Changes to a nanobody against a PqqD family protein

The target was a PqqD family protein from Microbacterium sp. BH-3-3-3.

Target sequence: MDMNSDHVLYKMAEIGWVRTGDVVYVTLPAQLRPFAVLQLSETGSAIWELVDGRRRISGIVAETARQWGIDEKDVADAVTSFADALVTQNVLGIRPE

Starting nanobody, numbered sequentially along the chain: QVQLQESGGGLVQSGGSLRLSCAASRNDVKFNDMGWYRQAPGNQRELVASILGEFVLIYVDSVKGRFTISRDIAENTVYLQMNSLNPEDTAVYYCKGVRRIRGRDFDYWGKGTQVTVSS

All structures and effects on binding were inferred from computer predictions, and none was measured.

Round 1 made two changes in the binder's CDR2, F55L and I58L. Under this pair, predicted binding was better. Like the phenylalanine before it, Leu55 formed a backbone hydrogen bond with target Ser41 and lay against Thr43, Gly44, Ala78 and Phe82, though it lost Ser81. Leu58 kept target Leu38 and added Arg33. Binder Val56 reached target Phe82, and binder Tyr59 and Asp61 gained backbone hydrogen bonds to target Val37 and Phe35. This suggested fuller pairing with the target's strand, although neither change could be credited alone. The variant became the baseline.

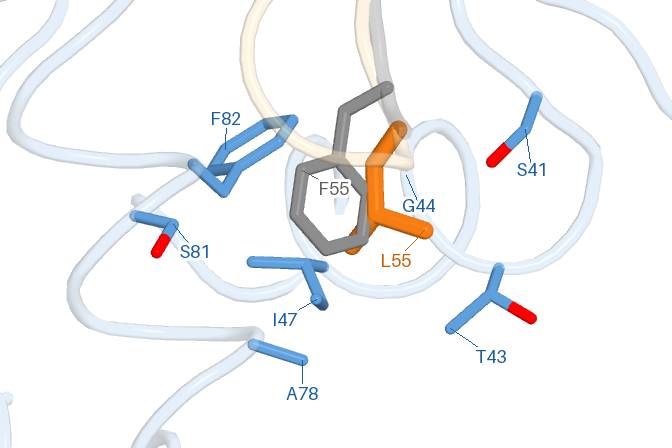
F55L near target Ser41, Thr43, Ala78 and Phe82, with the old side chain gray, the new one orange and target residues blue. In every panel, a dashed line is a polar contact in that particular model; a bond that most other predictions lack is treated as absent in the text.

Round 2 tried L57K. With it, the binder was predicted to hold the target more tightly. Leu57 had rested against target Gln39, whereas Lys57 kept only their backbone hydrogen bond. Next door, binder Leu58 gained contact with target Leu28 and Ala36. Neighboring side chains on a strand point opposite ways, so position 57 may have faced water and suited a charged residue while 58 did the packing. L57K was carried forward.

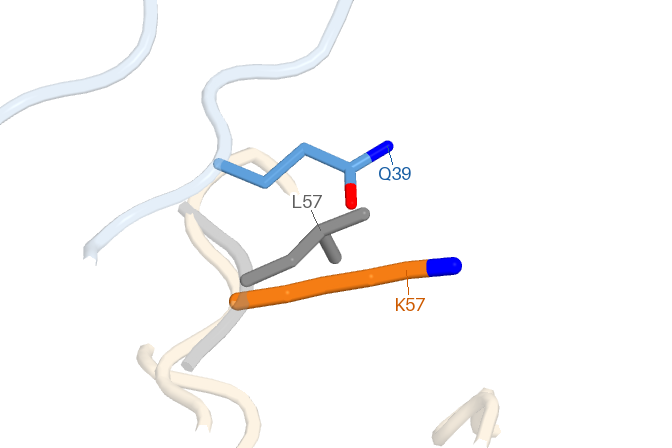
L57K beside target Gln39.

Round 3 tested L58V. Introducing it sharply lowered the predicted affinity. Leu58 had sat among target Leu28, Ala36 and Leu38, but with valine the binder could not be placed reliably. Valine is shorter and branches next to the backbone, so it probably could not fill this hydrophobic patch. Leu58 stayed.

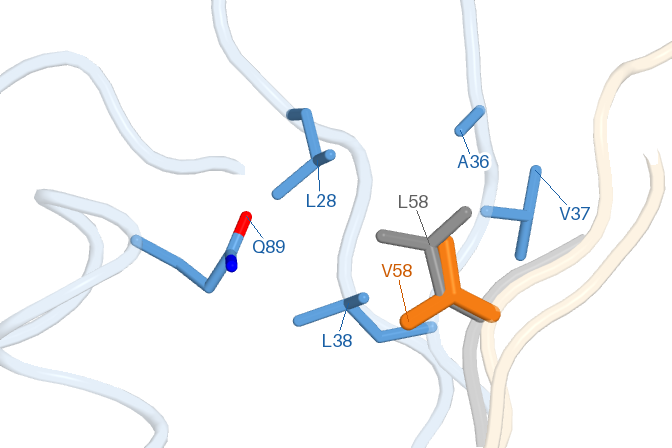
L58V among target Leu28, Ala36 and Leu38.

Round 4 made the CDR2 change L52Y. Under it, modelled binding was essentially unaffected. Leu52 had touched Ala85 and Gln89 on a target helix. Tyr52 instead met Ser81, Phe82 and Ala85, with the binder in a different pose. The ring seemed to trade one stretch of helix for another without net benefit, and the baseline was kept.

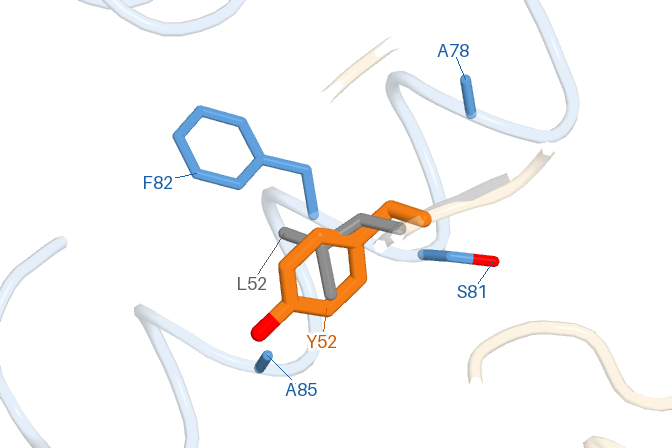
L52Y near target Ser81, Phe82 and Ala85, with the old binder laid onto the new pose.

Round 5 combined G53N, L55F, V56M and L58I. With these, the binder was expected to bind far less tightly, and no dependable complex emerged. Binder Gly53 had only grazed target Ser81, but the other positions were central, with Val56 nestled against target Leu38, Leu40, Phe82 and Leu86. A longer methionine may have crowded that site, and restoring Phe55 and Ile58 may have undone the earlier gain. The effects could not be separated, and all were dropped.

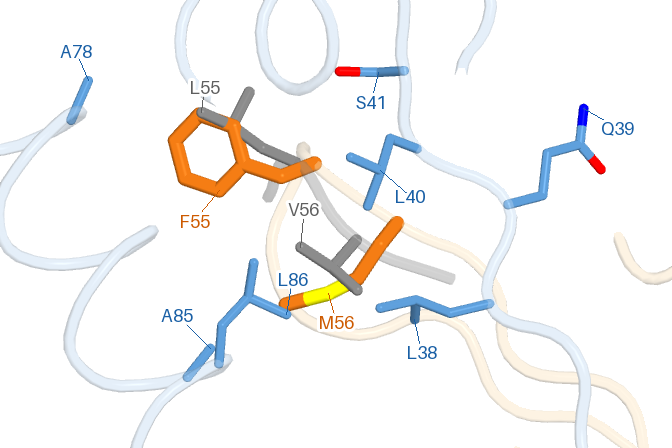
L55F and V56M near target Leu38, Leu40, Ser41, Ala78 and Leu86.

Round 6 tried L55I. Introducing it greatly reduced the computed affinity. Leu55 had bonded to the backbone of target Ser41 and packed on Thr43, Gly44, Ala78 and Phe82, while the isoleucine variant had no convincing pose. The two side chains are equal in size and similarly hydrophobic, so shape was the likely cause. A branch beside the backbone may have hindered the approach to Ser41. Leu55 was retained.

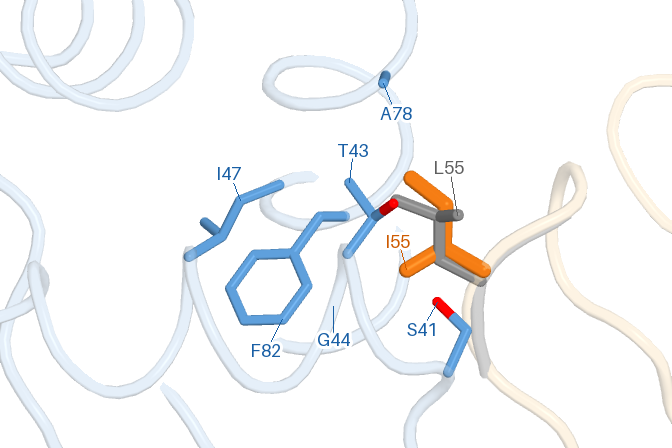
L55I near target Ser41, Thr43, Gly44, Ala78 and Phe82.

Round 7 brought together L52G, G53H, L58Y and Y59W. Under these changes, predicted binding was much worse, with no trustworthy placement of the binder. Glycine removed the side chain that had touched target Ala85 and Gln89, and histidine added bulk near Ser81. Larger rings also replaced binder Leu58, in its hydrophobic patch, and Tyr59, which had paired with target Val37. Lost packing or crowding could each have been responsible. The baseline stood.

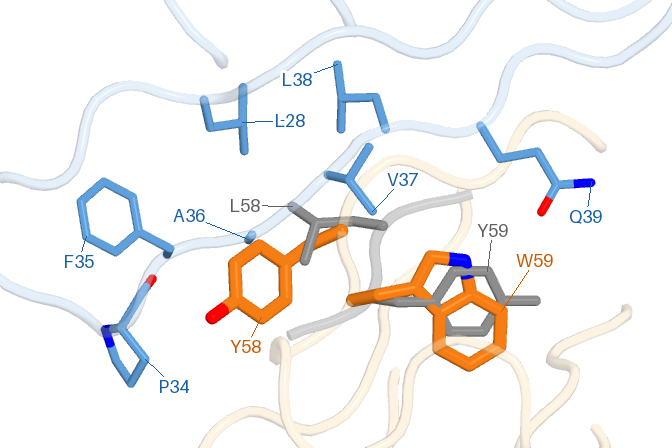
L58Y and Y59W near target Leu28, Ala36, Val37 and Leu38, with the variant laid onto the earlier pose.

Round 8 paired L58I with Y59R. With both, the binder appeared in the prediction to bind much less tightly. Ile58 touched only target Leu38, giving up Leu28 and Ala36, and binder Lys64 lost target Val37. Arg59 kept the backbone bond to Val37 and added a hydrogen bond and packing with target Gln39, evidently without compensating. Poorer packing at 58 would fit the valine result, though arginine may have shared the blame. Neither change was kept.

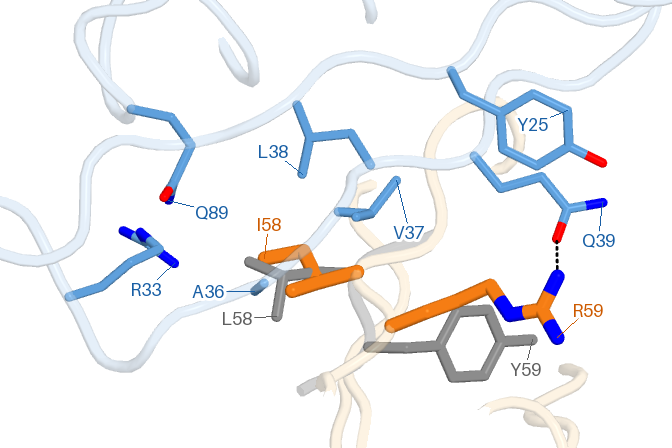
L58I and Y59R near target Ala36, Val37, Leu38 and Gln39.

Round 9 tested L55D. Introducing it raised the predicted affinity. Asp55 gave up leucine's packing on target Thr43, Gly44, Ala78 and Phe82. It kept the backbone bond with Ser41, settled against that serine and made a further hydrogen bond to it. A short carboxylate is a good partner for serine, and this specific interaction apparently outweighed the broader nonpolar contact. Asp55 entered the baseline.

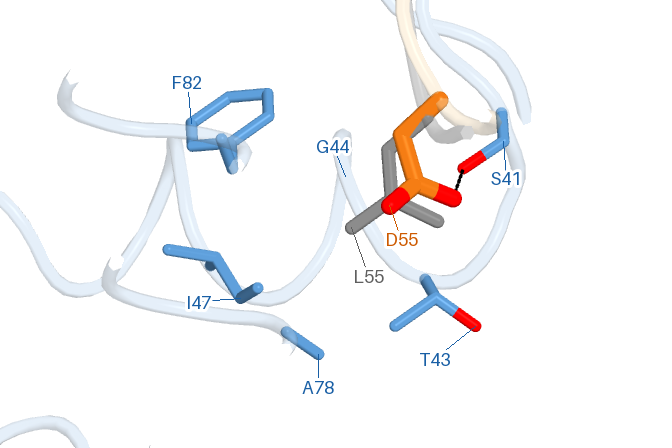
L55D near target Ser41, Thr43, Gly44 and Phe82.

Round 10 combined D55V, L58T, Y59A and the CDR3 change R100K. Under this set, computed binding was far worse. The binder shifted pose, and Val55 touched target Leu38 instead of bonding to Ser41. Thr58 lost the packing on target Ala36 and Leu38, Ala59 lost the backbone bond to Val37, and Lys100 lacked arginine's salt bridge with Asp84. Too many anchors changed to single one out, and the variant was discarded.

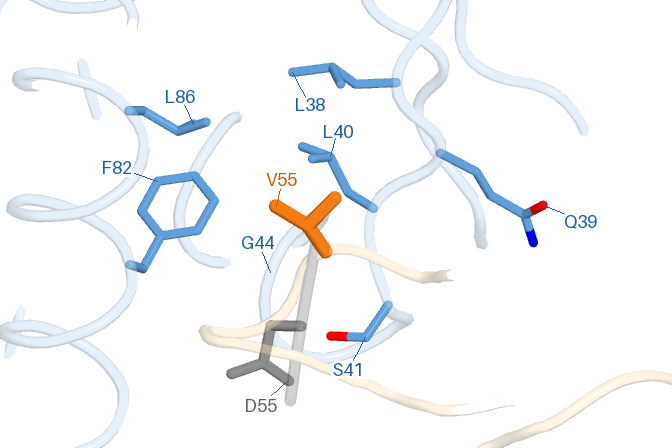
D55V near target Leu38, Leu40, Ser41 and Phe82.

Round 11 tried Y59F. With it, the binder was predicted to bind about as tightly. Phe59 preserved the backbone bond with target Val37 and leaned on Gln39, while binder Leu58 lost touch with target Ala36. The tyrosine hydroxyl therefore seemed dispensable, as expected for a residue that bonded through its main chain. The baseline kept Tyr59.

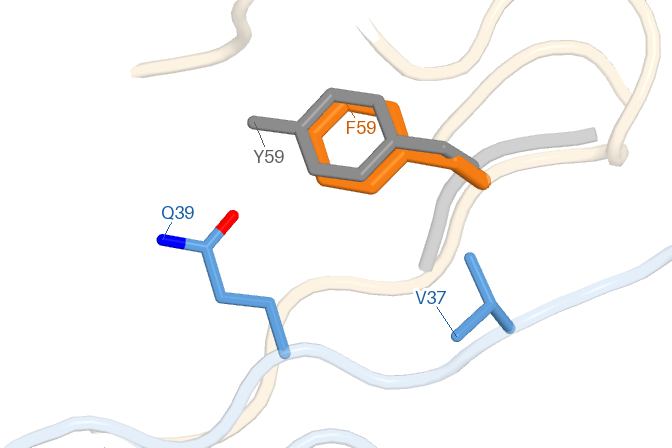
Y59F beside target Val37 and Gln39.

Round 12 made the change V56E. Introducing it lowered the modelled affinity steeply. Val56 had fitted among target Leu38, Leu40, Phe82 and Leu86, whereas Glu56 made no lasting contact and the binder took another pose. Burying a carboxylate among nonpolar side chains costs it its water without offering a partner, which probably explained the loss. Val56 stayed.

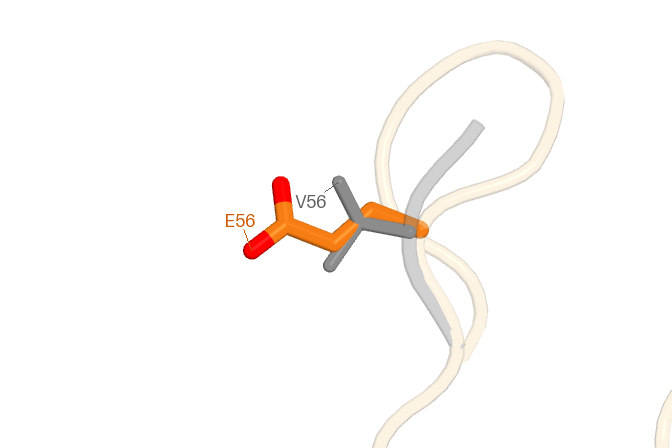
V56E with the old binder laid onto the new pose and no target residue close enough to be drawn.

Round 13 tested R100K alone. Under it, predicted binding was about the same. Lys100 formed a salt bridge with target Asp84, just as Arg100 had. Either positive side chain seemed to serve, making this change an unlikely sole cause of the loss in round 10. Arg100 was retained.

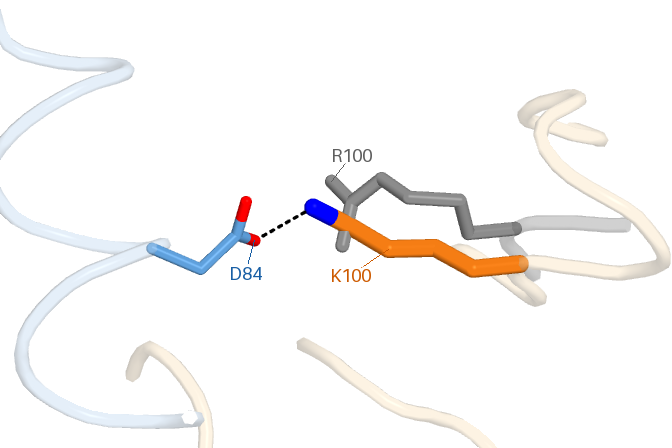
R100K beside target Asp84.

Round 14 paired D55Y with K57N. With these, the binder was expected to bind less tightly. Tyr55 kept the backbone bond to target Ser41 but exchanged aspartate's additional hydrogen bond for packing on Thr43, Ala78, Ser81 and Phe82. Asn57 bonded to the backbone of target Gln39 as lysine had. The contacts pointed toward position 55 without proving it, and neither change was adopted.

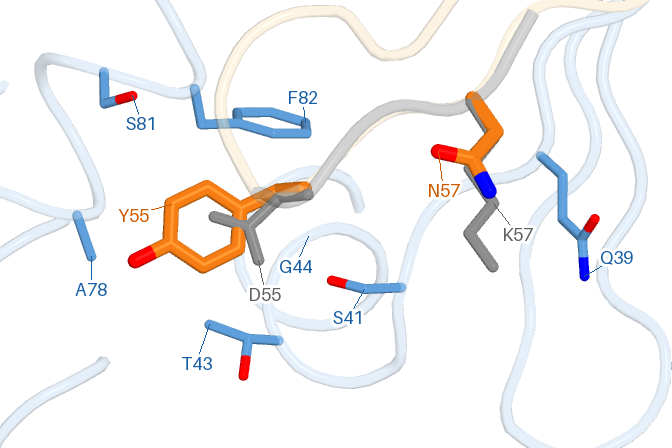
D55Y and K57N near target Gln39, Ser41, Thr43, Ser81 and Phe82.

Round 15 tried D55Y by itself. Introducing it lowered the predicted affinity. Tyr55 again held the backbone of target Ser41 and lay on Thr43, Ala78 and Phe82, without the extra bond to the serine. Tyrosine alone was thus enough for a loss, supporting the idea that a well-placed polar group mattered more here than a large surface. Asp55 stayed.

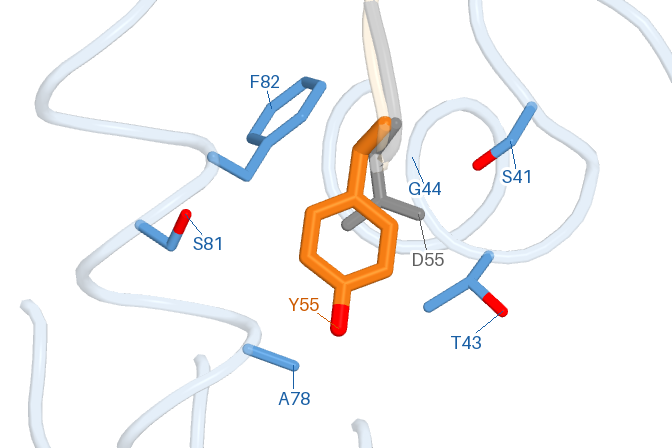
D55Y near target Ser41, Thr43, Ala78 and Phe82.

Round 16 tested G53Q. Under it, computed binding was better. Gly53 had made no consistent contact, but Gln53 reached the target helix, hydrogen bonding to Ser81 and packing on Ser81, Phe82 and Ala85. Binder Asp55 also gained contact with target Phe82. Glutamine's nonpolar stem and polar tip seemed to suit this mixed surface, and the change joined the baseline.

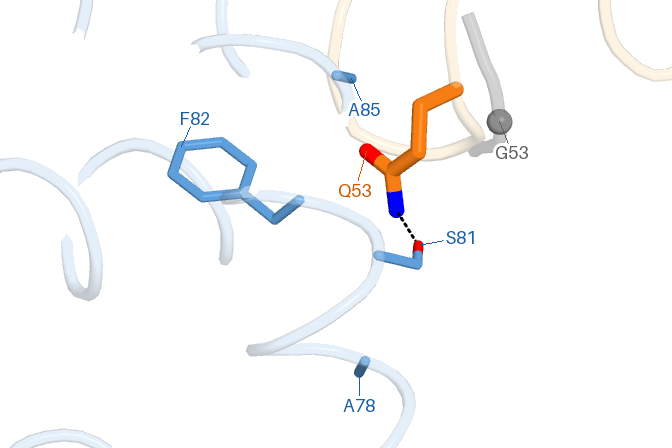
G53Q near target Ser81, Phe82 and Ala85.

Round 17 combined Q53G, V56T, L58I and R104L. With these, the binder was predicted to bind far less tightly, and its position became uncertain. Glycine removed the contacts with target Ser81, Phe82 and Ala85, threonine put a hydroxyl into the nonpolar site around Leu40 and Leu86, and isoleucine replaced the leucine lying on Leu28 and Leu38. Binder Arg104, in CDR3, had made no regular contact. The CDR2 changes were the likelier causes, though none was isolated, and all were dropped.

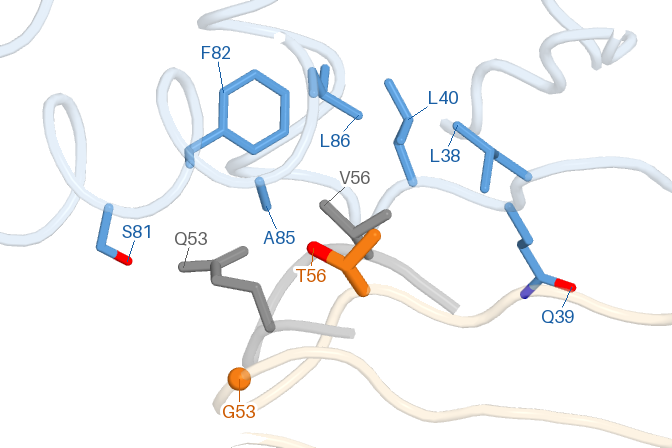
V56T and Q53G near target Leu38, Leu40, Ser81, Phe82 and Leu86, with the variant laid onto the earlier pose.

Round 18 made D33E in CDR1, E54R and Y59F in CDR2, and V98T in CDR3. Introducing them raised the predicted affinity. Binder positions 33 and 98 had no stable target contact before or after, and Arg54 only brushed target Ala78. Phe59 met target Val37 and Gln39 as tyrosine had, while binder Val56 lost target Leu38. These contacts did not explain the gain, and Y59F alone had been neutral earlier. All the changes were kept.

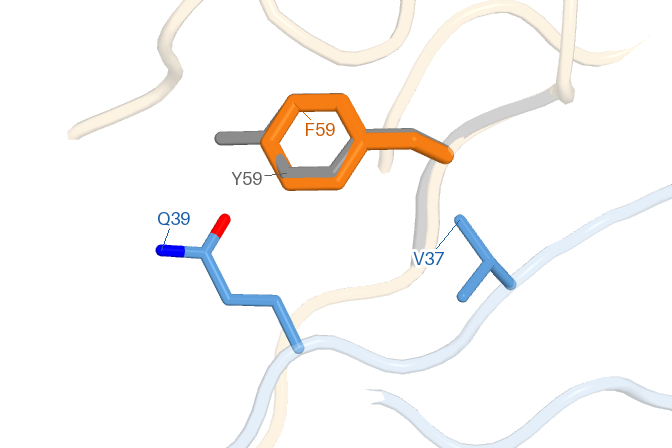
Y59F beside target Val37 and Gln39.

This last variant was the best overall, predicted to bind far better than the start and with a confidently modelled interface. It carried D33E, G53Q, E54R, F55D, L57K, I58L, Y59F and V98T.

Final sequence: QVQLQESGGGLVQSGGSLRLSCAASRNDVKFNEMGWYRQAPGNQRELVASILQRDVKLFVDSVKGRFTISRDIAENTVYLQMNSLNPEDTAVYYCKGTRRIRGRDFDYWGKGTQVTVSS

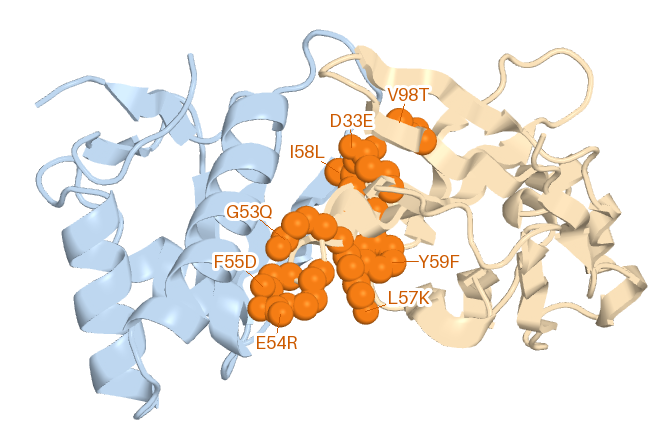
The final complex, with the target pale blue, the binder pale orange and side chains that differ from the start as orange spheres.

Overall, the predictions favored a binder whose CDR2 and adjoining framework ran along the target's strand, with backbone bonds from binder positions 55, 57, 59 and 61 to target Ser41, Gln39, Val37 and Phe35. The preferred side chains were aspartate at 55 for Ser41, a compact hydrophobic valine at 56 against Leu40, Phe82 and Leu86, and leucine at 58 on Leu38. Lysine outperformed leucine at 57, and either tyrosine or phenylalanine served at 59. Facing the target helix, the predictions favored glutamine at 53 along Ser81, Phe82 and Ala85, and accepted either arginine or lysine at 100 opposite Asp84. They argued against glutamate at 56, isoleucine or tyrosine at 55, and valine at 58. Isoleucine at 58 was also suspect, although it was only tried alongside other changes.